Target, a thioredoxin family protein from Euryarchaeota: MEVYHFHRTQQCYSCRTVGAYAEETVKTYFAPELESGRVVFGHINIEEPENKALVDQYEPTGSSLWIGVYDKDGFHKEENVNVWYKIGDKEAYLAYLKEVVDKRLAGDLS

Starting nanobody: QVQLVESGGGSVQAGGSLRLSCAASGYTSSNYIMGWFRQAPGKEREGVAALRTGVGLTYYADSVKGRFTVSLDNAKNTVYLQMNSLKPEDTALYYCAATRFLYGGILSPEGFQYWGQGTQVTVSA

Folding the sequences together gives this model.
């Protein structure tokens, strides 16, 4: 599975915070999955031409957090908009995203 | 524990071809990013090509599009860089790299966690 923070070259505080808390969530709670490659994480500048194929796959319209899952039915992508409402509470953000990633690793797309 | 070993470097004349290999060990995943980077004397390290192994998507710097091809042999856990129509400007030390993290761009060296020692490619006019 993949977790991407899409961003523009210039980032506001909220965009940087969404990305920073997502990175901290993955590094803190999913270190084994990062080592094995079950989880890939990235901050992706949507304005860099080198990222075109990745950006075309996810189709972000701006600053956003996305999760991609590959299973027997193919590729499933989802934007997580709820993280924006949690940037003011780091512990709540990390706990929320950890739960989402746990579900997706277990094959639960709900 | 991740180890990357490059091979296949050498000297060729302009218009020639070389194939670089990167054997990866300690990686047990089908979902990581492999990249080829190069550094010429007096220049910064630059991304050349990348492969998202889980999905098979490939990425190329504009300077090598149509000339270089990256591919994966999953059975051997080996990534290849086929370099055709080589130019003197392609002369550099070529590195294989791998990551689970990206910072800004898929060809950005900043995000790559594991690096090989490099193999020299020299292209004569």
């Amino acid at each position: 599975m993949e977790v991407y923070h899409f961003h523009r070259t210039q980032q506001c505080y909220s965009c940087r915070t969404v990305g920073a808390y997502a990175e901290e969530t993955v590094k803190t709670y999913f270190a084994p999955e990062l080592e094995s490659g079950r989880v890939v994480f990235g901050h992706i500048n949507i304005e860099e031409p080198e990222n075109k194929a990745l950006v075309d796959q996810y189709e972000p319209t701006g600053s956003s957090l996305w999760i991609g899952v590959y299973d027997k039915d193919g590729f499933h992508k989802e934007e997580n908009v709820n993280v924006w409402y949690k940037i003011g509470d780091k512990e709540a953000y990390l706990a929320y995203l950890k739960e989402v990633v746990d579900k997706r690793l277990a094959g639960d797309l709900s | 524990q991740v180890q990357l070993v490059e091979s296949g470097g050498g000297s060729v004349q302009a218009g020639g071809s070389l194939r670089l290999s990167c054997a990866a060990s300690g990686y047990t995943s089908s979902n990581y990013i492999m990249g080829w980077f190069r550094q010429a004397p007096g220049k910064e390290r630059e991304g050349v090509a990348a492969l998202r192994t889980g999905v098979g998507l490939t990425y190329y710097a504009d300077s090598v599009k149509g000339r270089f091809t990256v591919s994966l042999d999953n059975a051997k856990n080996t990534v290849y860089l086929q370099m055709n129509s080589l130019k003197p400007e392609d002369t550099a030390l070529y590195y294989c790299a791998a990551t689970r993290f990206l910072y800004g761009g898929i060809l950005s060296p900043e995000g790559f966690q594991y690096w090989g020692q490099g193999t020299q490619v020299t292209v004569s006019a």

The site centred on the target strand from Val39 to Asn45, where the backbone of the binder's CDR3 paired with Phe41, His43 and Asn45. CDR1 lay near target Met1, Ser36 and Gly37, while CDR2 faced target Glu2, Tyr70 and the helix bearing Ala53, Leu54 and Gln57. Numbering is sequential along each chain rather than by an antibody scheme. All structures and changes in binding were computed, not measured. Each variant was compared with the reference, the best design up to that point.

The first variant was G54N+L57Y+S108K. Binder Gly54 had no steady contact, Leu57 only brushed target Gln57, and Ser108 grazed target Glu50. Predicted binding was much stronger, and this became the reference. Asn54 hydrogen-bonded to target Glu2, Tyr57 packed against Gln57, and Lys108 formed salt bridges with Glu48 and Glu50. Together these apparently outweighed the loss of binder backbone hydrogen bonds to Glu50, though no one replacement could be credited.

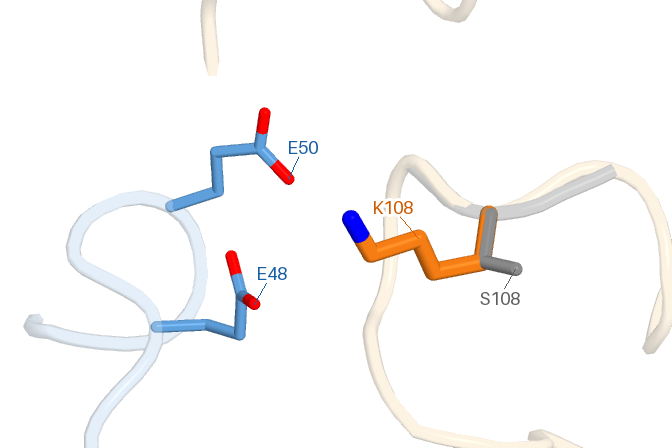
S108K beside target Glu48 and Glu50, with the old side chain gray, the new one orange and target residues blue. Only one of the repeated predictions is pictured each time, with dashes for its possible hydrogen bonds; the text goes by what most predictions agree on, which may be fewer bonds.

G105Y replaced a CDR3 glycine in light contact with target His43 and Asn51. Predicted binding was far weaker. No reliable pose emerged, perhaps because the loop had no room for a ring or needed glycine's flexibility.

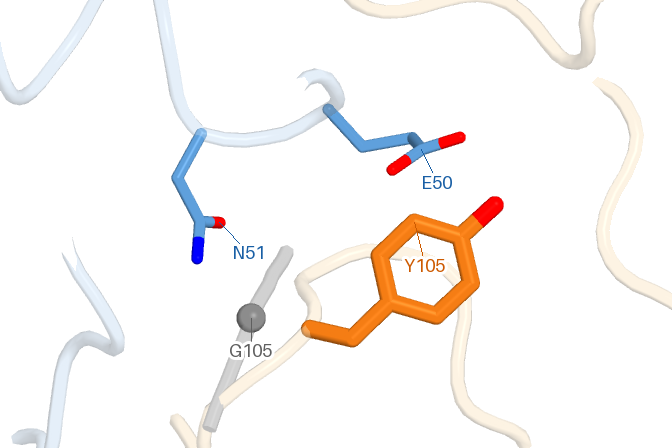
G105Y with target Glu50 and Asn51.

R52L removed a CDR2 arginine that made a salt bridge with target Glu2 and hydrogen bonds to Gln57 and Tyr70. Predicted binding fell sharply, and the binder could not be placed with confidence. Leucine offers neither charge nor side-chain hydrogen bonds, which this polar patch probably required.

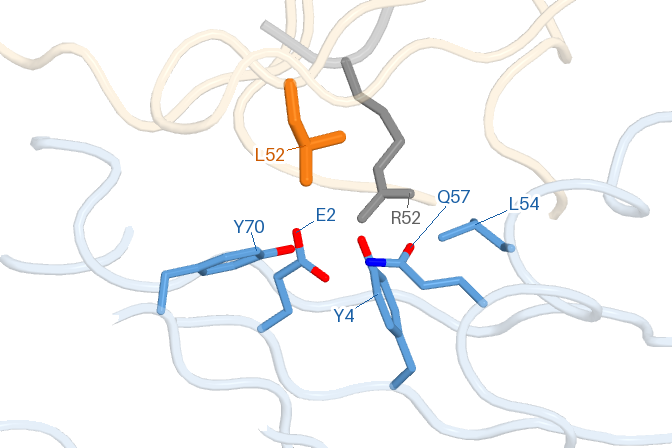
R52L among target Glu2, Tyr4, Leu54, Gln57 and Tyr70.

F101L changed a CDR3 ring resting on target Glu23, Lys27, Leu34 and Phe41. Predicted binding strengthened, and the replacement was carried forward. Leu101 kept the packing on Lys27, Leu34 and Phe41 but left Glu23. The smaller hydrophobic side chain may have fitted more comfortably, although the contacts alone did not explain the gain.

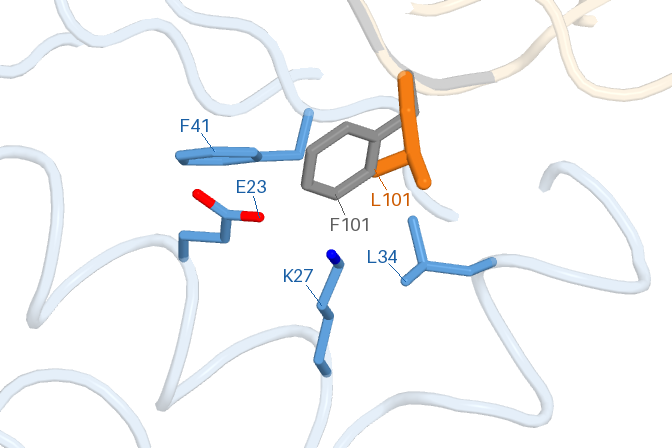
F101L against target Glu23, Lys27, Leu34 and Phe41.

In Y59M+L107R+Y114N, the outgoing Tyr59 packed on target Ala53 and Leu54, Leu107 lay against target Glu50, and Tyr114 hydrogen-bonded to target Glu35. The prediction was for much weaker binding. With no dependable pose and several parts of the interface altered at once, the cause stayed open.

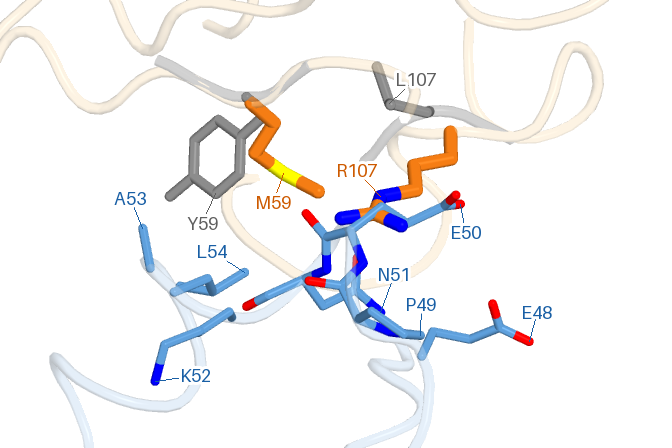
Y59M and L107R, laid onto the reference pose, with target residues Glu48 through Leu54.

N54G+L101F+E110S restored two starting residues and changed a CDR3 glutamate that had no steady contact. Asn54 had hydrogen-bonded to target Glu2, and Leu101 had packed on target Lys27, Leu34 and Phe41. Predicted binding was much weaker. Gly54 lost the hydrogen bond, Phe101 touched the same residues as leucine, and Ser110 stayed unengaged. Both reversions plausibly contributed, but an indirect effect of Ser110 could not be excluded.

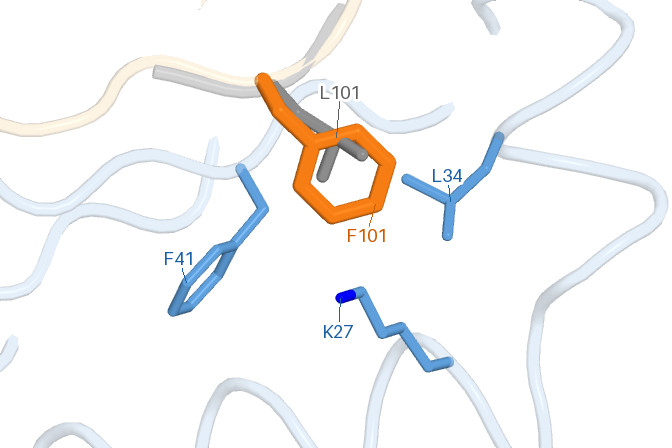
L101F with target Lys27, Leu34 and Phe41.

Y103H replaced a CDR3 tyrosine that hydrogen-bonded to target Glu23 and Lys27 and packed on Glu23 and His43. A large drop in predicted binding followed. His103 retained only the packing on His43. Tyrosine's hydroxyl can both donate and accept hydrogen bonds, suiting an acid and a lysine, and the shorter histidine probably could not reach them.

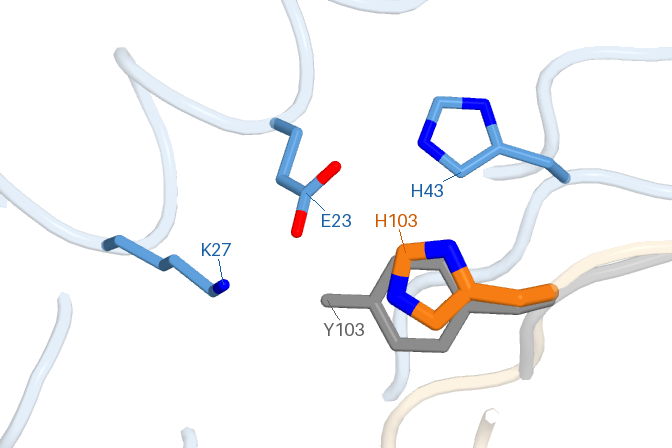
Y103H near target Glu23, Lys27 and His43.

Y59V took away the CDR2 ring lying on target Ala53 and Leu54. Predicted binding was about the same, so the reference stood. Val59 packed on target Glu50 instead, and binder Ile106 and Leu107 regained backbone hydrogen bonds to that glutamate, possibly offsetting the lost packing.

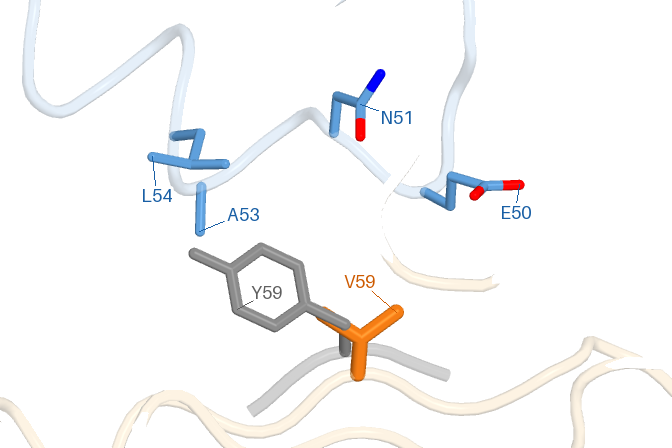
Y59V with target Glu50, Asn51, Ala53 and Leu54.

R52P exchanged the arginine linking target Glu2, Gln57 and Tyr70 for proline. Predicted binding was far weaker, with no trustworthy pose. Proline may have strained the backbone, but since leucine had fared similarly, losing the polar network was the simpler explanation.

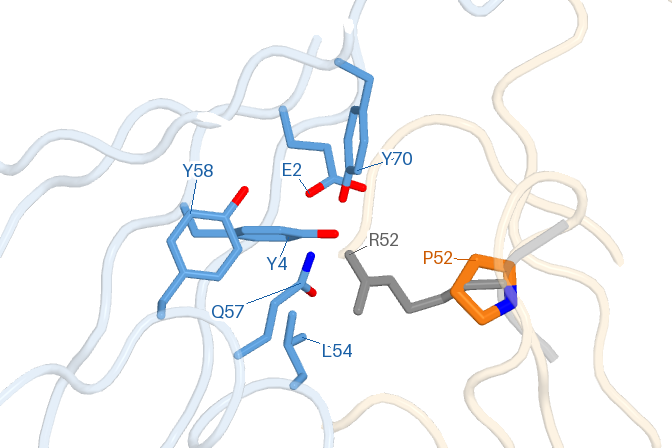
R52P, laid onto the reference pose, with target Glu2, Tyr4, Leu54, Gln57, Tyr58 and Tyr70.

N54I+L102G+Y114F altered Asn54 and Tyr114, which hydrogen-bonded to target Glu2 and Glu35 respectively. It also changed Leu102, which paired its backbone with target Phe41 and His43 and packed on Ile44. Binding was predicted to be much weaker, and the pose was uncertain. Isoleucine and phenylalanine lack the polar groups, and glycine could have loosened the paired strand, but these effects were inseparable.

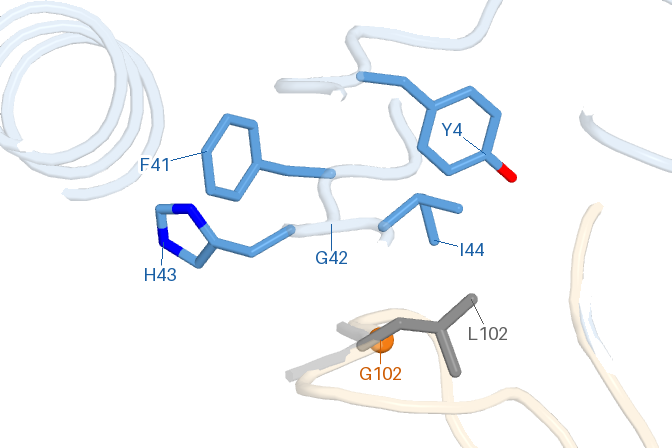
L102G beside target Tyr4, Phe41, Gly42, His43 and Ile44.

N54Q+L101K+I106L changed the asparagine at target Glu2, the leucine on target Lys27, Leu34 and Phe41, and Ile106, whose backbone hydrogen-bonded to target Asn51. Predicted binding weakened greatly, leaving no convincing pose. Lys101 was a plausible cause, bringing positive charge to a hydrophobic patch beside Lys27, though it was not tested alone.

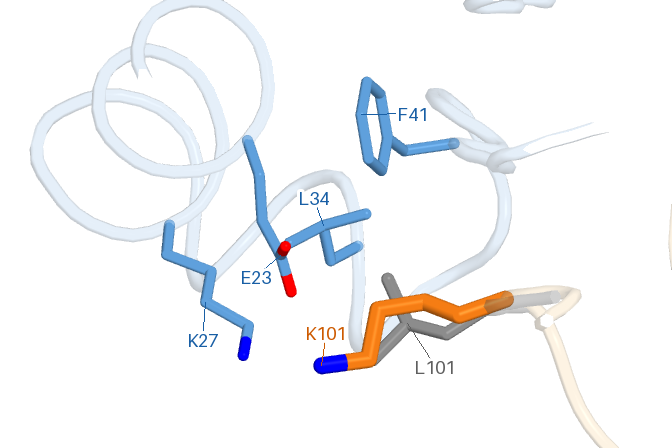
L101K facing target Glu23, Lys27, Leu34 and Phe41.

N54G+R100H+L102P involved Asn54 at target Glu2, Leu102 on the target strand, and CDR3 Arg100. The arginine packed on target Leu34, Glu35, Gly37 and Val40, hydrogen-bonded to the Glu35 backbone, and paired its own backbone with Phe41. Predicted binding was much weaker. No pose could be assigned reliably. Proline lacks the backbone NH used in strand pairing, making Pro102 a suspect, although the other replacements may have contributed.

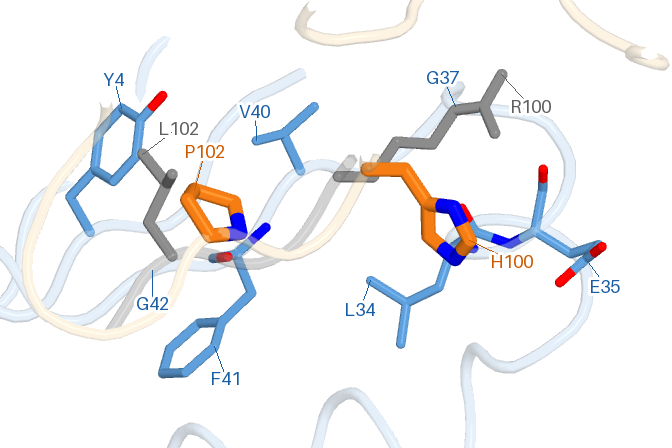
R100H and L102P with target Tyr4, Leu34, Glu35, Gly37, Val40, Phe41 and Gly42.

N54S shortened the side chain that hydrogen-bonded to target Glu2. Predicted binding was weaker. Ser54 only grazed Glu2, and a regained bond from the binder's Leu107 backbone to target Glu50 did not compensate. Asparagine's reach seemed to matter as well as its polarity.

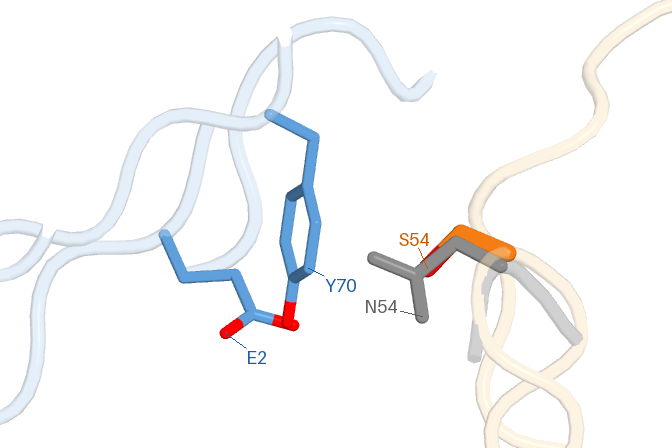
N54S near target Glu2 and Tyr70.

R100I put a branched hydrophobic residue in place of the arginine spanning target Leu34, Glu35, Gly37 and Val40 and pairing with Phe41. Predicted binding weakened. Ile100 packed only on Leu34 and lost the backbone pairing. Binder Asn54 also lost its bond to Glu2 and Leu101 its packing on Leu34, although backbone bonds to target Glu50 returned. Branching close to the backbone may have shifted the loop.

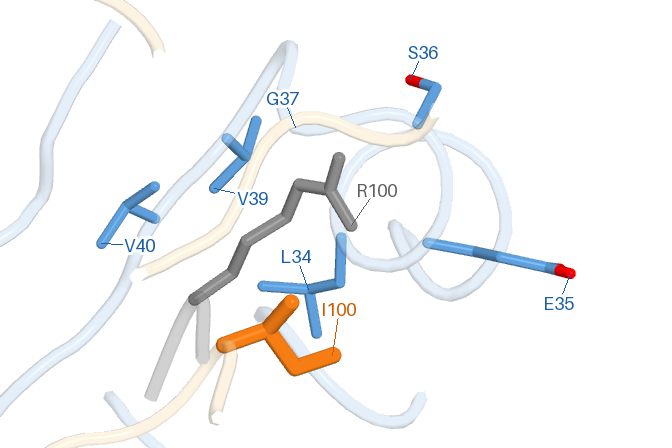
R100I with target Leu34, Glu35, Ser36, Gly37, Val39 and Val40.

R100S put a small polar residue in place of the same arginine. Predicted binding was much stronger, and this variant became the reference. Ser100 kept the Phe41 pairing and Val40 packing and hydrogen-bonded to the backbone of target Leu34. Binder Tyr32 now packed on target Ser36 and Gly37 and bonded to the Glu35 backbone, suggesting that serine had made room for CDR1. The gain came despite binder Ser29 losing its bond to Ser36, and Lys108 its salt bridge to Glu50.

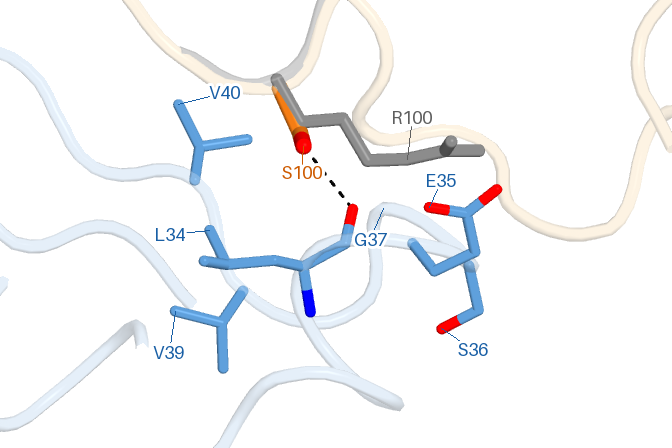
R100S with target Leu34, Glu35, Ser36, Gly37, Val39 and Val40.

G104L added a side chain where the CDR3 backbone hydrogen-bonded to target His43, Asn45 and Asn51. Predicted binding dropped steeply. Leu104 made no steady contact, binder Ile106 lost its bond to Asn51, and Lys108 switched from target Glu48 to Glu50. The added bulk probably pushed this stretch away from the target strand.

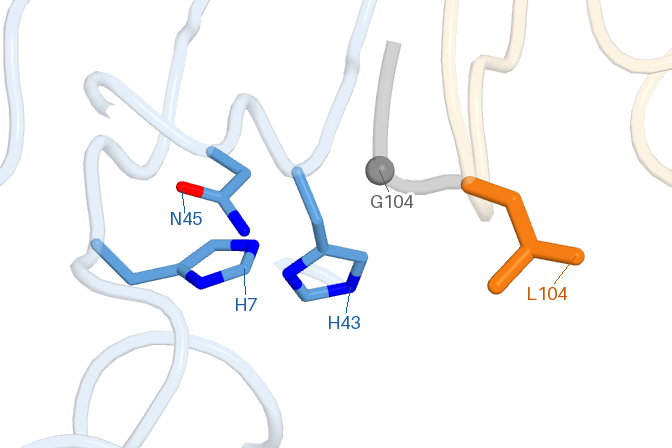
G104L beside target His7, His43 and Asn45.

Y32I+R52W+L107I replaced the tyrosine on target Glu35, Ser36 and Gly37, the arginine at target Glu2, Gln57 and Tyr70, and the leucine on target Glu50. Much weaker binding was predicted, without a credible pose. Given the earlier replacements of Arg52, its loss may have been enough, so little could be concluded about the other two.

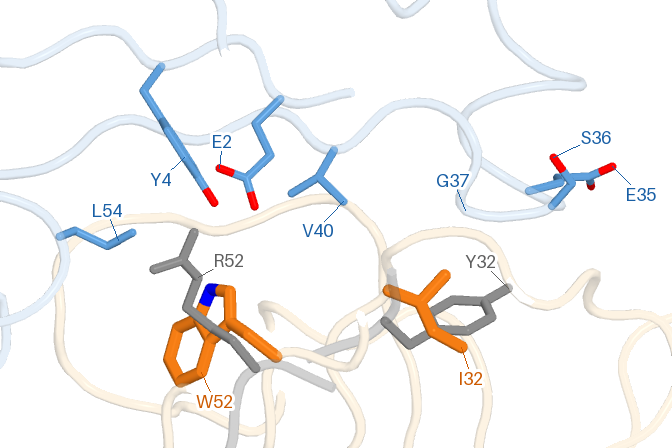
R52W and Y32I with target Glu2, Tyr4, Glu35, Ser36, Gly37, Val40 and Leu54.

L107K introduced a positive charge where leucine packed on target Glu50. Predicted binding was far weaker. Lys107 still lay against Glu50 but formed no salt bridge. Binder Tyr59 lost its hold on target Ala53 and Leu54, while binder Tyr57 picked up Ala53 and Tyr27 touched target Ser36. The interface seemed to have shifted unfavorably, but the contacts did not fully explain the size of the loss.

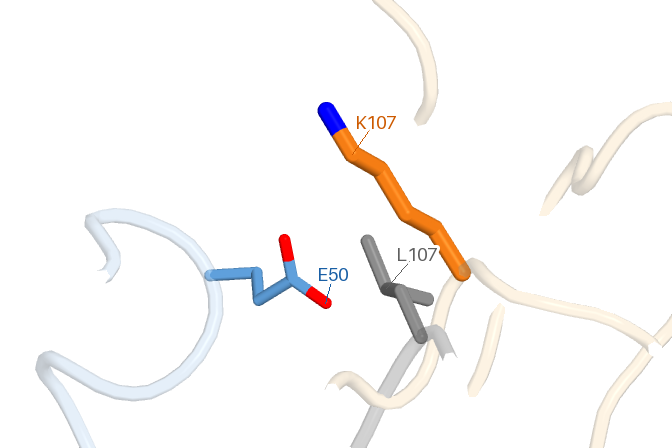
L107K next to target Glu50.

In T28D+I33T+Y59S, Thr28 had no steady contact, Ile33 brushed target Val40, and Tyr59 packed on target Ala53 and Leu54 and bonded to the Leu54 backbone. Predicted binding was essentially unchanged, and the reference was kept. Asp28 and Thr33 made no lasting contacts. Ser59 hydrogen-bonded to the backbone of target Glu50, and binder Ile106 gained contacts with that residue. As with valine, the ring's loss seemed to be balanced around Glu50.

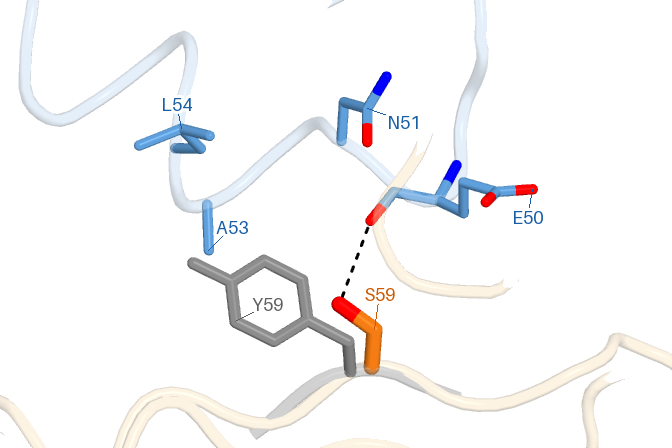
Y59S with target Glu50, Asn51, Ala53 and Leu54.

The best design overall carried G54N+L57Y+R100S+F101L+S108K, with a confidently modelled interface and much stronger predicted binding than the start.

Final nanobody: QVQLVESGGGSVQAGGSLRLSCAASGYTSSNYIMGWFRQAPGKEREGVAALRTNVGYTYYADSVKGRFTVSLDNAKNTVYLQMNSLKPEDTALYYCAATSLLYGGILKPEGFQYWGQGTQVTVSA

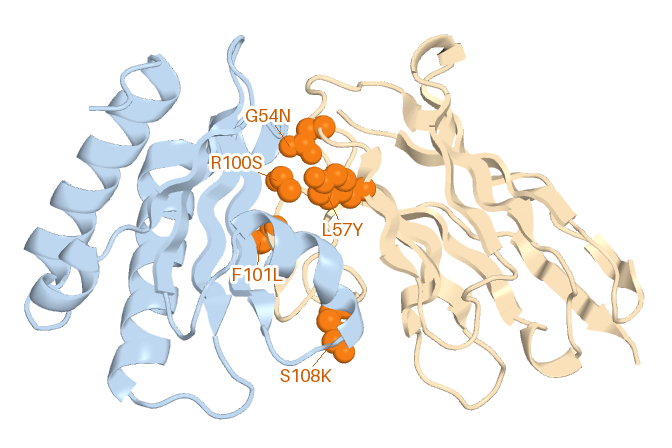
The final complex, with the target pale blue, the binder pale orange and side chains differing from the start as orange spheres.

The predictions favored a CDR3 paired backbone to backbone with target Phe41, His43 and Asn45. Along it, they preferred a small polar serine at binder position 100, apparently leaving room for Tyr32, and leucine at 101 against target Lys27 and Phe41. Tyrosine at 103 reached target Glu23 and Lys27, and glycines suited 104 and 105. Leu102, packed on target Ile44, was best kept, though it was only ever changed alongside other residues.

In CDR2, the predictions favored Arg52 for target Glu2, Gln57 and Tyr70, supported by Asn54 at Glu2. Tyr57 on target Gln57 and Lys108 at target Glu48 belonged to a favorable combination but were never isolated. Position 59 tolerated valine or serine. The predictions argued against nonpolar residues at 52, bulk at 104 or 105, isoleucine at 100, and shorter side chains at 54 or 103. They also disfavored lysine at 107, where a nearby target glutamate was not enough to make a positive charge useful.